The starting design is an antibody Fv against a TonB C-terminal domain-containing protein from Myxococcia. Every structure and binding effect described here is computed, not measured.

Target: MTPPVLVAGPPLEYTQQALDREVEGVMVVECMVAVDGTVHACRVLKSLPFMDRTVVENLEHRRYKPATLGGKSLDVQYTFTIRLKIPR

Starting design: VH: EVQLVESGGGLVQPGGSLRLSCAASGFTYRRYSMHWVRQAPGKGLEWVAGINVNVDETYYADSVKGRFTISADTSKNTAYLQMNSLRAEDTAVYYCARGSITRPYFLDYWGQGTLVTVSS VL: DIQMTQSPSSLSASVGDRVTITCRASQFVNSKYLAWYQQKPGKAPKLLIYGASSLESGVPSRFSGSGSGTDFTLTISSLQPEDFATYYCQQVWNYPATFGQGTKVEIK

The predicted pose of the binder on its target:
């Protein structure tokens, strides 16, 4: 099985609230990546303050080359790990 | 005051490499995205690459993907564009520009540009 | 990729004229991700409009933006001598980000 491959999408935004509070860490979001390459039905498994909606919206705007099994495209439930940092 | 200063442009042969730098002052890259936009002589603007160190994401135009690499050194407040396998059609003025990480779609400050000429 | 097509490619107008520049996307663009830039000869571009319709700080109120979906418009309500420049739209709805080909505004 080949995994989904990111083709396009908008840049991920920090919310002003998260930026002002210097929120850092890892978010984990699980979404469906459809055969048409769209992302939907996202569920946040590991949250960060003030970031959930923005990250979910970003993921839902992404487009993927879909997962394949034996050369055929299929819908998959995929786990996204999003790292947020403010380098010193 | 916000300033962006590009450097590293020059004349290079096809197939060659060049590294551009964008030194920032008046702000730090740790709270902003950085972008390269080029303009061939007498032509329009073409977005080339972008980096957001806050989320470890880099983005490239299809025309440069696999040949160019954007990076940043936040300790030097400097972004870079490593250009490999250069072609004549890469000849342009290269601008660096700043975007906000809370509205990363808009380039609010631009440098003066540095000229890259790819010619035999 | 989303192609942005500006119309017209160039125009000539007199001081005081109303100028309209259009930008058409090859596919849907959420207006939040649409911007307009002004570039004068020998200078770097300058942000005018973000989010399709919001004025950047310091931009004169004679500039306005509108549109949604695939059709976006920049309007200069009363052209001034300092407004002759080339204008570009840009989308960042779907990377790669793309600019329109530009519209050159010349004074008659």
């Amino acid at each position: 099985m080949t995994p989904p491959v990111l083709v396009a999408g908008p840049p991920l935004e920090y919310t002003q609230q998260a930026l002002d509070r210097e929120v850092e860490g890892v978010m984990v979001v699980e979404c469906m990546v459809a055969v048409d390459g769209t992302v939907h039905a996202c569920r946040v498994l590991k949250s960060l303050p003030f970031m959930d909606r923005t990250v979910v919206e970003n993921l839902e705007h992404r487009r993927y080359k879909p997962a394949t099994l034996g050369g055929k495209s299929l819908d998959v439930q995929y786990t996204f790990t999003i790292r947020l940092k403010i380098p010193r | 005051e916000v300033q962006l200063v590009e450097s590293g442009g020059g004349l290079v042969q096809p197939g060659g490499s060049l590294r551009l730098s964008c030194a920032a002052s008046g702000f730090t890259y740790r709270r902003y995205s950085m972008h390269w936009v080029r303009q061939a002589p007498g032509k329009g603007l073409e977005w080339v690459a972008g980096i957001n160190v806050n989320v470890d994401e880099t983005y490239y135009a299809d025309s440069v993907k696999g040949r160019f690499t954007i990076s940043a050194d936040t300790s030097k407040n400097t972004a870079y564009l490593q250009m490999n396998s250069l072609r004549a059609e890469d000849t342009a003025v290269y601008y660096c520009a700043r975007g906000s990480i809370t509205r990363p779609y808009f380039l609010d400050y631009w440098g003066q540009g540095t000229l890259v000429t790819v010619s035999s | 990729d989303i192609q942005m097509t500006q119309s017209p490619s160039s125009l000539s107008a007199s001081v005081g004229d109303r100028v309209t520049i259009t930008c058409r996307a090859s596919q849907f663009v959420n207006s939040k991700y649409l911007a307009w830039y002004q570039q004068k000869p020998g200078k770097a571009p300058k942000l005018l409009i973000y989010g399709a319709s919001s004025l950047e700080s310091g931009v004169p109120s004679r500039f306005s933006g509108s549109g949604s979906g695939t059709d976006f418009t920049l309007t200069i309500s009363s052209l001034q001598p300092e407004d002759f420049a080339t204008y570009y739209c840009q989308q960042v709805w779907n990377y790669p980000a793309t600019f329109g080909q530009g519209t050159k505004v010349e004074i008659k």

Numbering is sequential along each chain. Heavy-chain CDR-H3 lies along target P11 to L19, with I101 pairing backbone to backbone with target Y14. CDR-H1 reaches target L19 and E22, CDR-H2 meets target K85 and P87, and the light chain covers target P10 and P11.

## Variant 1

Does heavy-chain R31->G + N54->S + G99->A + light-chain A97->L bind better or worse than the starting design?

Prediction: Far worse. Heavy-chain R31 gives up a salt bridge with target E22, and N54, which rests against target Y14, is shortened. The other two positions start without steady target contacts. The variant has no reliable pose, so the cause is unclear.

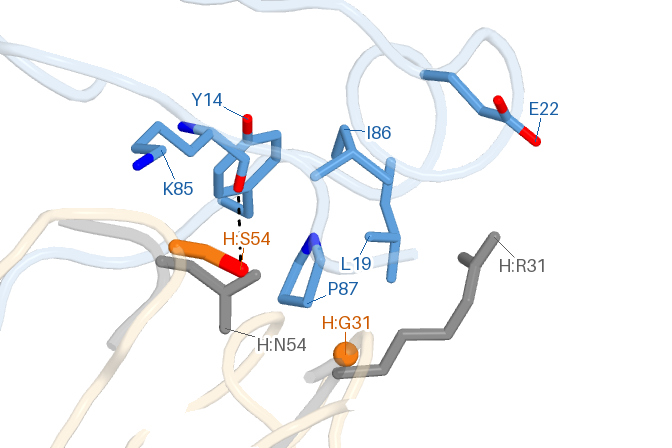
Heavy-chain N54->S + R31->G near target Y14, L19, E22 and K85, with old side chains gray, new ones orange and target residues blue. In every panel, a dashed line is a polar contact in that particular model; a bond that most other predictions lack is treated as absent in the text.

## Variant 2

Would heavy-chain R31->V + N54->V be a step backward?

Prediction: Yes, binding worsens. Valine can reproduce neither arginine's salt bridge with target E22 nor asparagine's side-chain hydrogen bond to the target K85 backbone. Either loss might matter, but the variant's placement is uncertain.

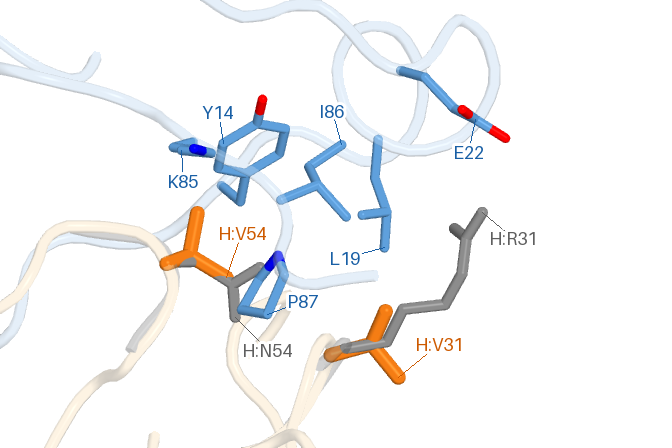
Heavy-chain N54->V + R31->V near target Y14, L19, E22 and K85.

## Variant 3

What is the verdict on heavy-chain R31->V + T102->D?

Prediction: Strongly detrimental. Heavy-chain T102 normally nestles against target Y14 and Q16. No dependable pose emerges, but comparison with variant 2 suggests that a negative charge here costs more than valine at heavy-chain 54.

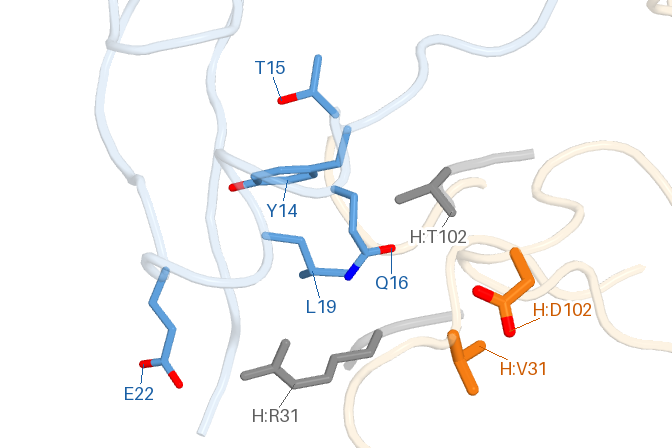
Heavy-chain T102->D + R31->V, overlaid on the earlier pose, near target Y14, Q16 and L19.

## Variant 4

Is the design a worse binder after heavy-chain N54->Q + P104->H?

Prediction: No, it binds better. Glutamine keeps the contact with target Y14 and the backbone pairing with target K85. Where proline only packs, histidine hydrogen-bonds to target E13 through both backbone and side chain. That may outweigh the lost salt bridge from light-chain K32 to target E13. This variant becomes the reference, the design that subsequent swaps build on.

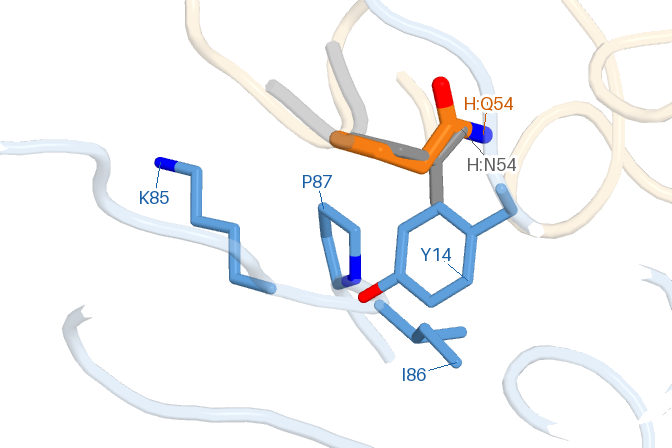
Heavy-chain N54->Q near target Y14, K85 and P87.

## Variant 5

Does heavy-chain E57->M + T102->V bind better or worse than the reference?

Prediction: Neither, it is about the same. Heavy-chain 57 has no steady target contact in either design. Valine preserves threonine's packing against target Y14, Q16 and L19, so the lost hydrogen bond to target Q16 seems dispensable.

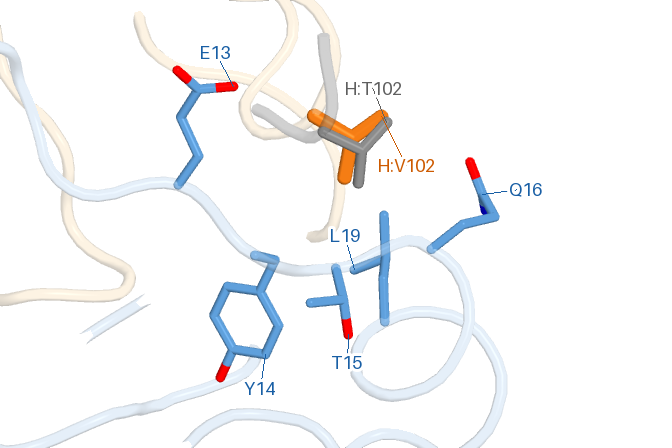
Heavy-chain T102->V near target Y14, Q16 and L19.

## Variant 6

Would heavy-chain I101->G + H104->R set the binder back?

Prediction: Yes, binding worsens sharply. Glycine removes the side chain lying against target Y14 and L19, while arginine replaces a histidine bonded to target E13. Without a trustworthy pose, either could be responsible.

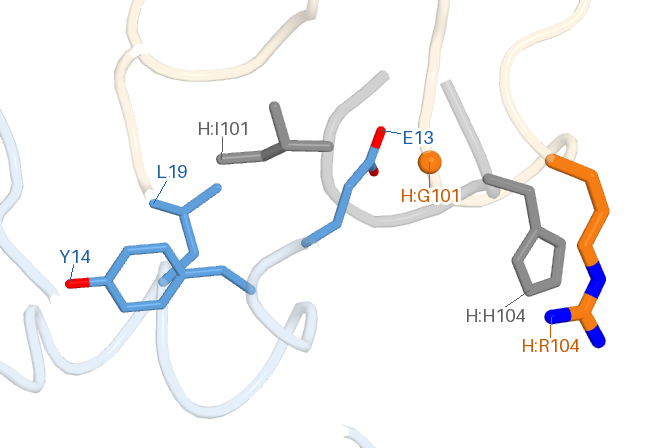
Heavy-chain I101->G + H104->R near target E13, Y14 and L19.

## Variant 7

How does heavy-chain D56->Q + I101->Y fare?

Prediction: The pair is strongly detrimental. Glutamine cannot keep aspartate's salt bridge with target K85, and tyrosine may be too bulky beside target Y14 and L19. The pose is unresolved, so crowding is only an inference.

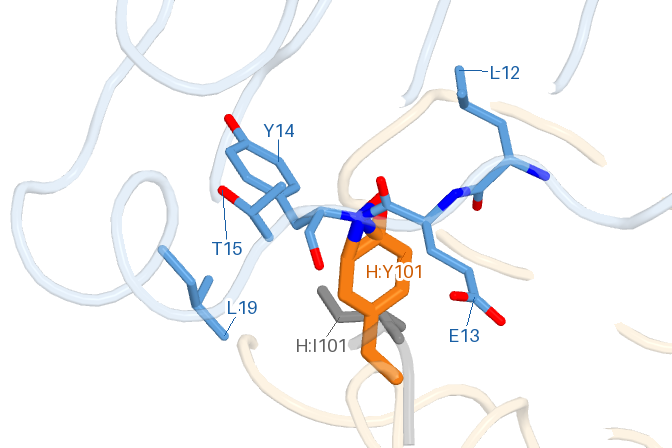
Heavy-chain I101->Y near target Y14 and L19.

## Variant 8

Is binding weaker after heavy-chain V53->E + light-chain Y33->W?

Prediction: No, it is stronger. Light-chain Y33 only grazes target E13, whereas tryptophan spreads across target P10, P11 and E13, plausibly because a broad ring suits proline surfaces. Heavy-chain E53 still rests on target P87, though heavy-chain D56 loses its salt bridge. Both swaps join the reference.

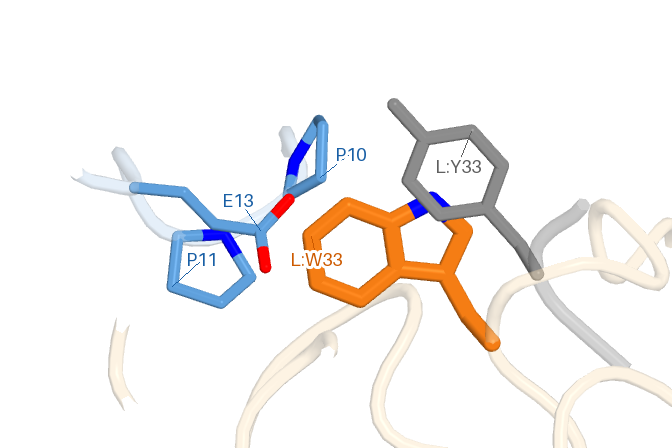
Light-chain Y33->W near target P10, P11 and E13.

## Variant 9

Does heavy-chain Y105->T + light-chain Y95->W raise or lower binding?

Prediction: Binding drops. Heavy-chain Y105 covers target P11, L12 and E13 and hydrogen-bonds to the target L12 backbone. Threonine instead bonds to target E13, with which heavy-chain R103 and H104 lose contacts. Light-chain W95 still meets target P11, making the missing heavy-chain ring the likelier cause.

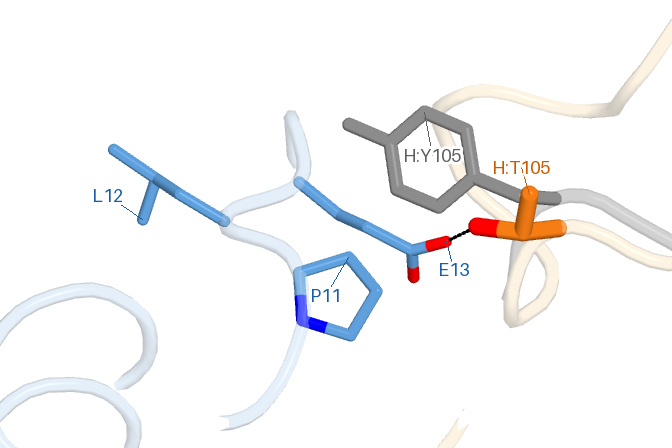
Heavy-chain Y105->T near target P11, L12 and E13.

## Variant 10

Would heavy-chain T102->A + R103->G be a step backward?

Prediction: Yes, binding worsens. Alanine loses threonine's contact with target L19 and its hydrogen bond to target Q16. Glycine retains the backbone bond to target E13 but may loosen the loop.

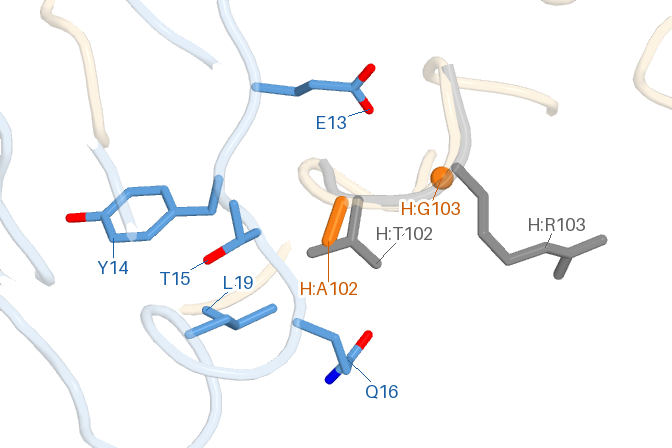
Heavy-chain T102->A + R103->G near target E13, Q16 and L19.

## Variant 11

What is the verdict on heavy-chain Y59->E + T102->S?

Prediction: Neutral. Heavy-chain Y59 only brushes target P11, leaving little to lose. Serine sheds threonine's packing but keeps the bond to target Q16, and a new bond from heavy-chain E57 to the target L12 backbone may compensate.

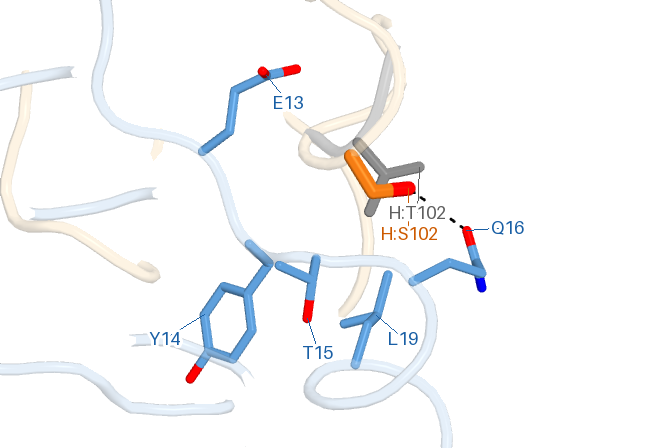
Heavy-chain T102->S near target Y14, Q16 and L19.

## Variant 12

Is the design a worse binder after heavy-chain R31->F + I101->G?

Prediction: Yes, it binds far worse. Both original side chains touch target L19, and the variant cannot be placed reliably. Glycine at heavy-chain 101, shared with variant 6, is a suspect, although neither variant isolates it.

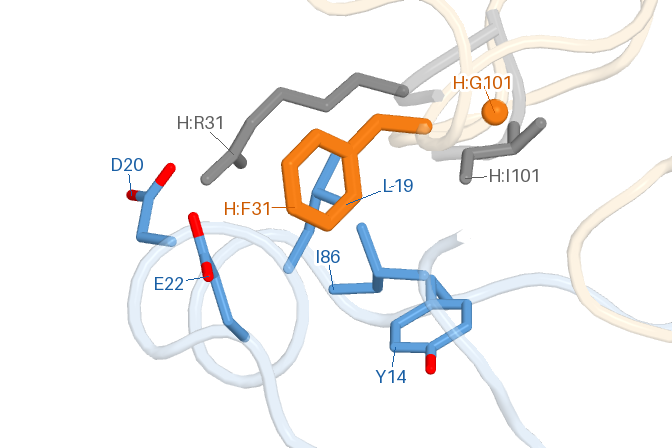
Heavy-chain R31->F + I101->G, overlaid on the earlier pose, near target Y14, L19 and E22.

## Variant 13

Does heavy-chain N52->I + I101->V bind better or worse than the reference?

Prediction: Better. Valine keeps the backbone pairing with target Y14 but loses isoleucine's packing, while heavy-chain 52 trades a glancing contact with target L12 for one with P11. These contacts do not explain the gain. Both swaps carry forward.

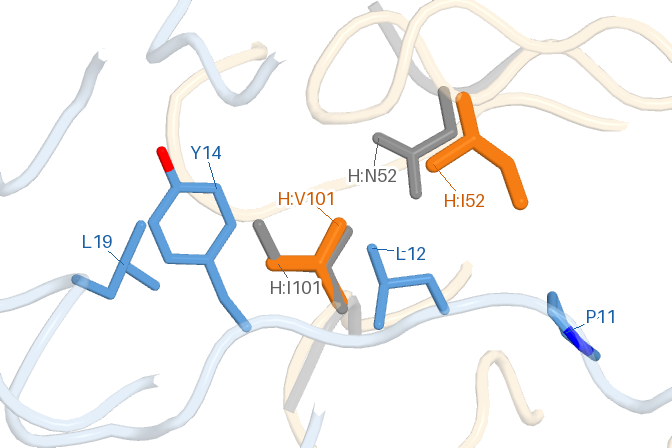
Heavy-chain I101->V + N52->I near target P11, L12, Y14 and L19.

## Variant 14

Would heavy-chain R31->N + G99->A + S100->D + light-chain V92->T set the binder back?

Prediction: No, it is a step forward. Heavy-chain N31 stays against target L19 without arginine's salt bridge, which in the reference goes to target D20. The other swapped positions have little or no target contact. Heavy-chain E53 and T74 gain packing against target P87 and R88 respectively, but no single swap can be credited. All four enter the reference.

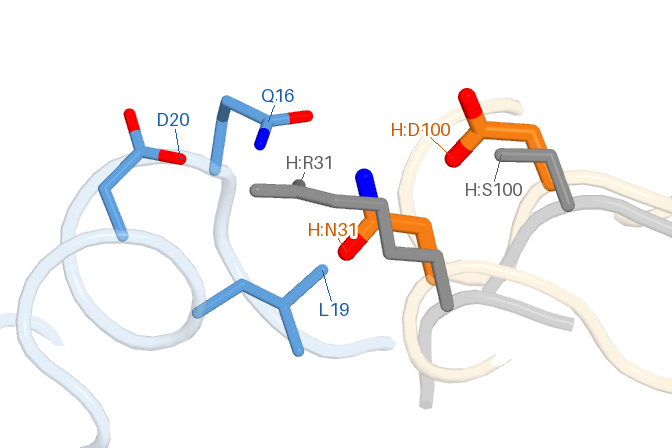
Heavy-chain R31->N + S100->D near target Q16, L19 and D20.

## Variant 15

How does heavy-chain T102->S + Y105->Q fare?

Prediction: The pair is detrimental. Glutamine reaches target P11 but loses tyrosine's hold on target L12 and E13. Serine trades contact with target Y14 for a bond to Q16. Since variant 11 tolerates that serine, the lost ring probably matters more.

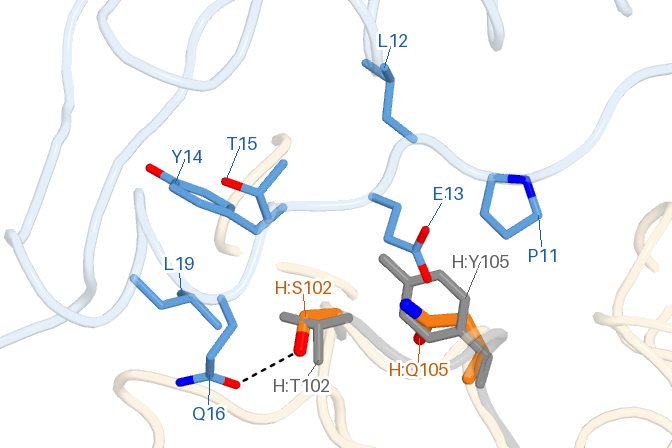
Heavy-chain T102->S + Y105->Q near target P11, L12, E13 and Q16.

## Variant 16

Is binding weaker after heavy-chain N31->G + light-chain Y95->P?

Prediction: No, it is about the same. Proline takes over tyrosine's contact with target P11. Glycine scarcely reaches target L19, but heavy-chain R30 gains a bond to that residue's backbone, perhaps offsetting the loss.

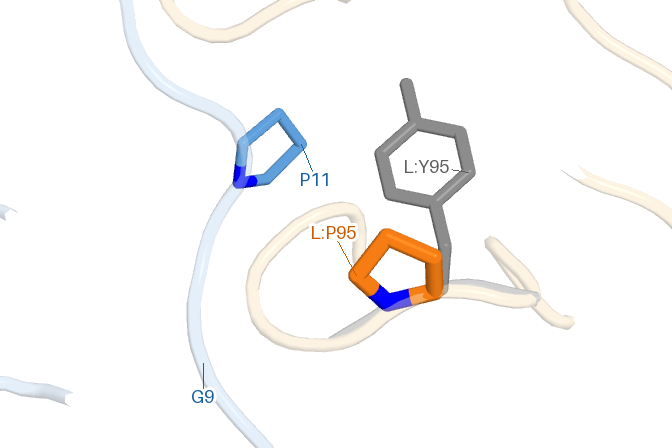
Light-chain Y95->P near target G9 and P11.

## What does this target want?

The best design is variant 14, which includes the swaps of variants 4, 8 and 13. It is predicted to bind far better than the start, with a confidently modelled interface.

Final design: VH: EVQLVESGGGLVQPGGSLRLSCAASGFTYRNYSMHWVRQAPGKGLEWVAGIIEQVDETYYADSVKGRFTISADTSKNTAYLQMNSLRAEDTAVYYCARADVTRHYFLDYWGQGTLVTVSS VL: DIQMTQSPSSLSASVGDRVTITCRASQFVNSKWLAWYQQKPGKAPKLLIYGASSLESGVPSRFSGSGSGTDFTLTISSLQPEDFATYYCQQTWNYPATFGQGTKVEIK

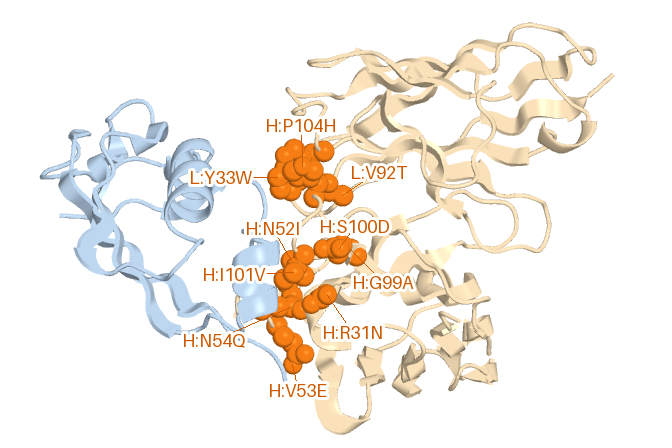
The final complex, with the target pale blue, the binder pale orange and side chains that differ from the start as orange spheres.

The predictions favor aromatic rings over target P10 to E13, supplied by light-chain W33 and heavy-chain Y105, and hydrogen-bond donors around target E13, supplied by heavy-chain H104 and the R103 backbone. They also favor backbone pairing with target Y14 and K85, made by a branched hydrophobic residue at heavy-chain 101 and an amide-bearing one at 54.

Heavy-chain 102 appears to accept threonine, valine or serine. Heavy-chain 31 and light-chain 95 look tolerant in the final design, and several of the starting salt bridges seem expendable.

The predictions discourage glycine or tyrosine at heavy-chain 101, aspartate at 102, trimming 102 and 103 together, and removing the ring at 105. Because every variant combines swaps, each preference for a single position remains an inference.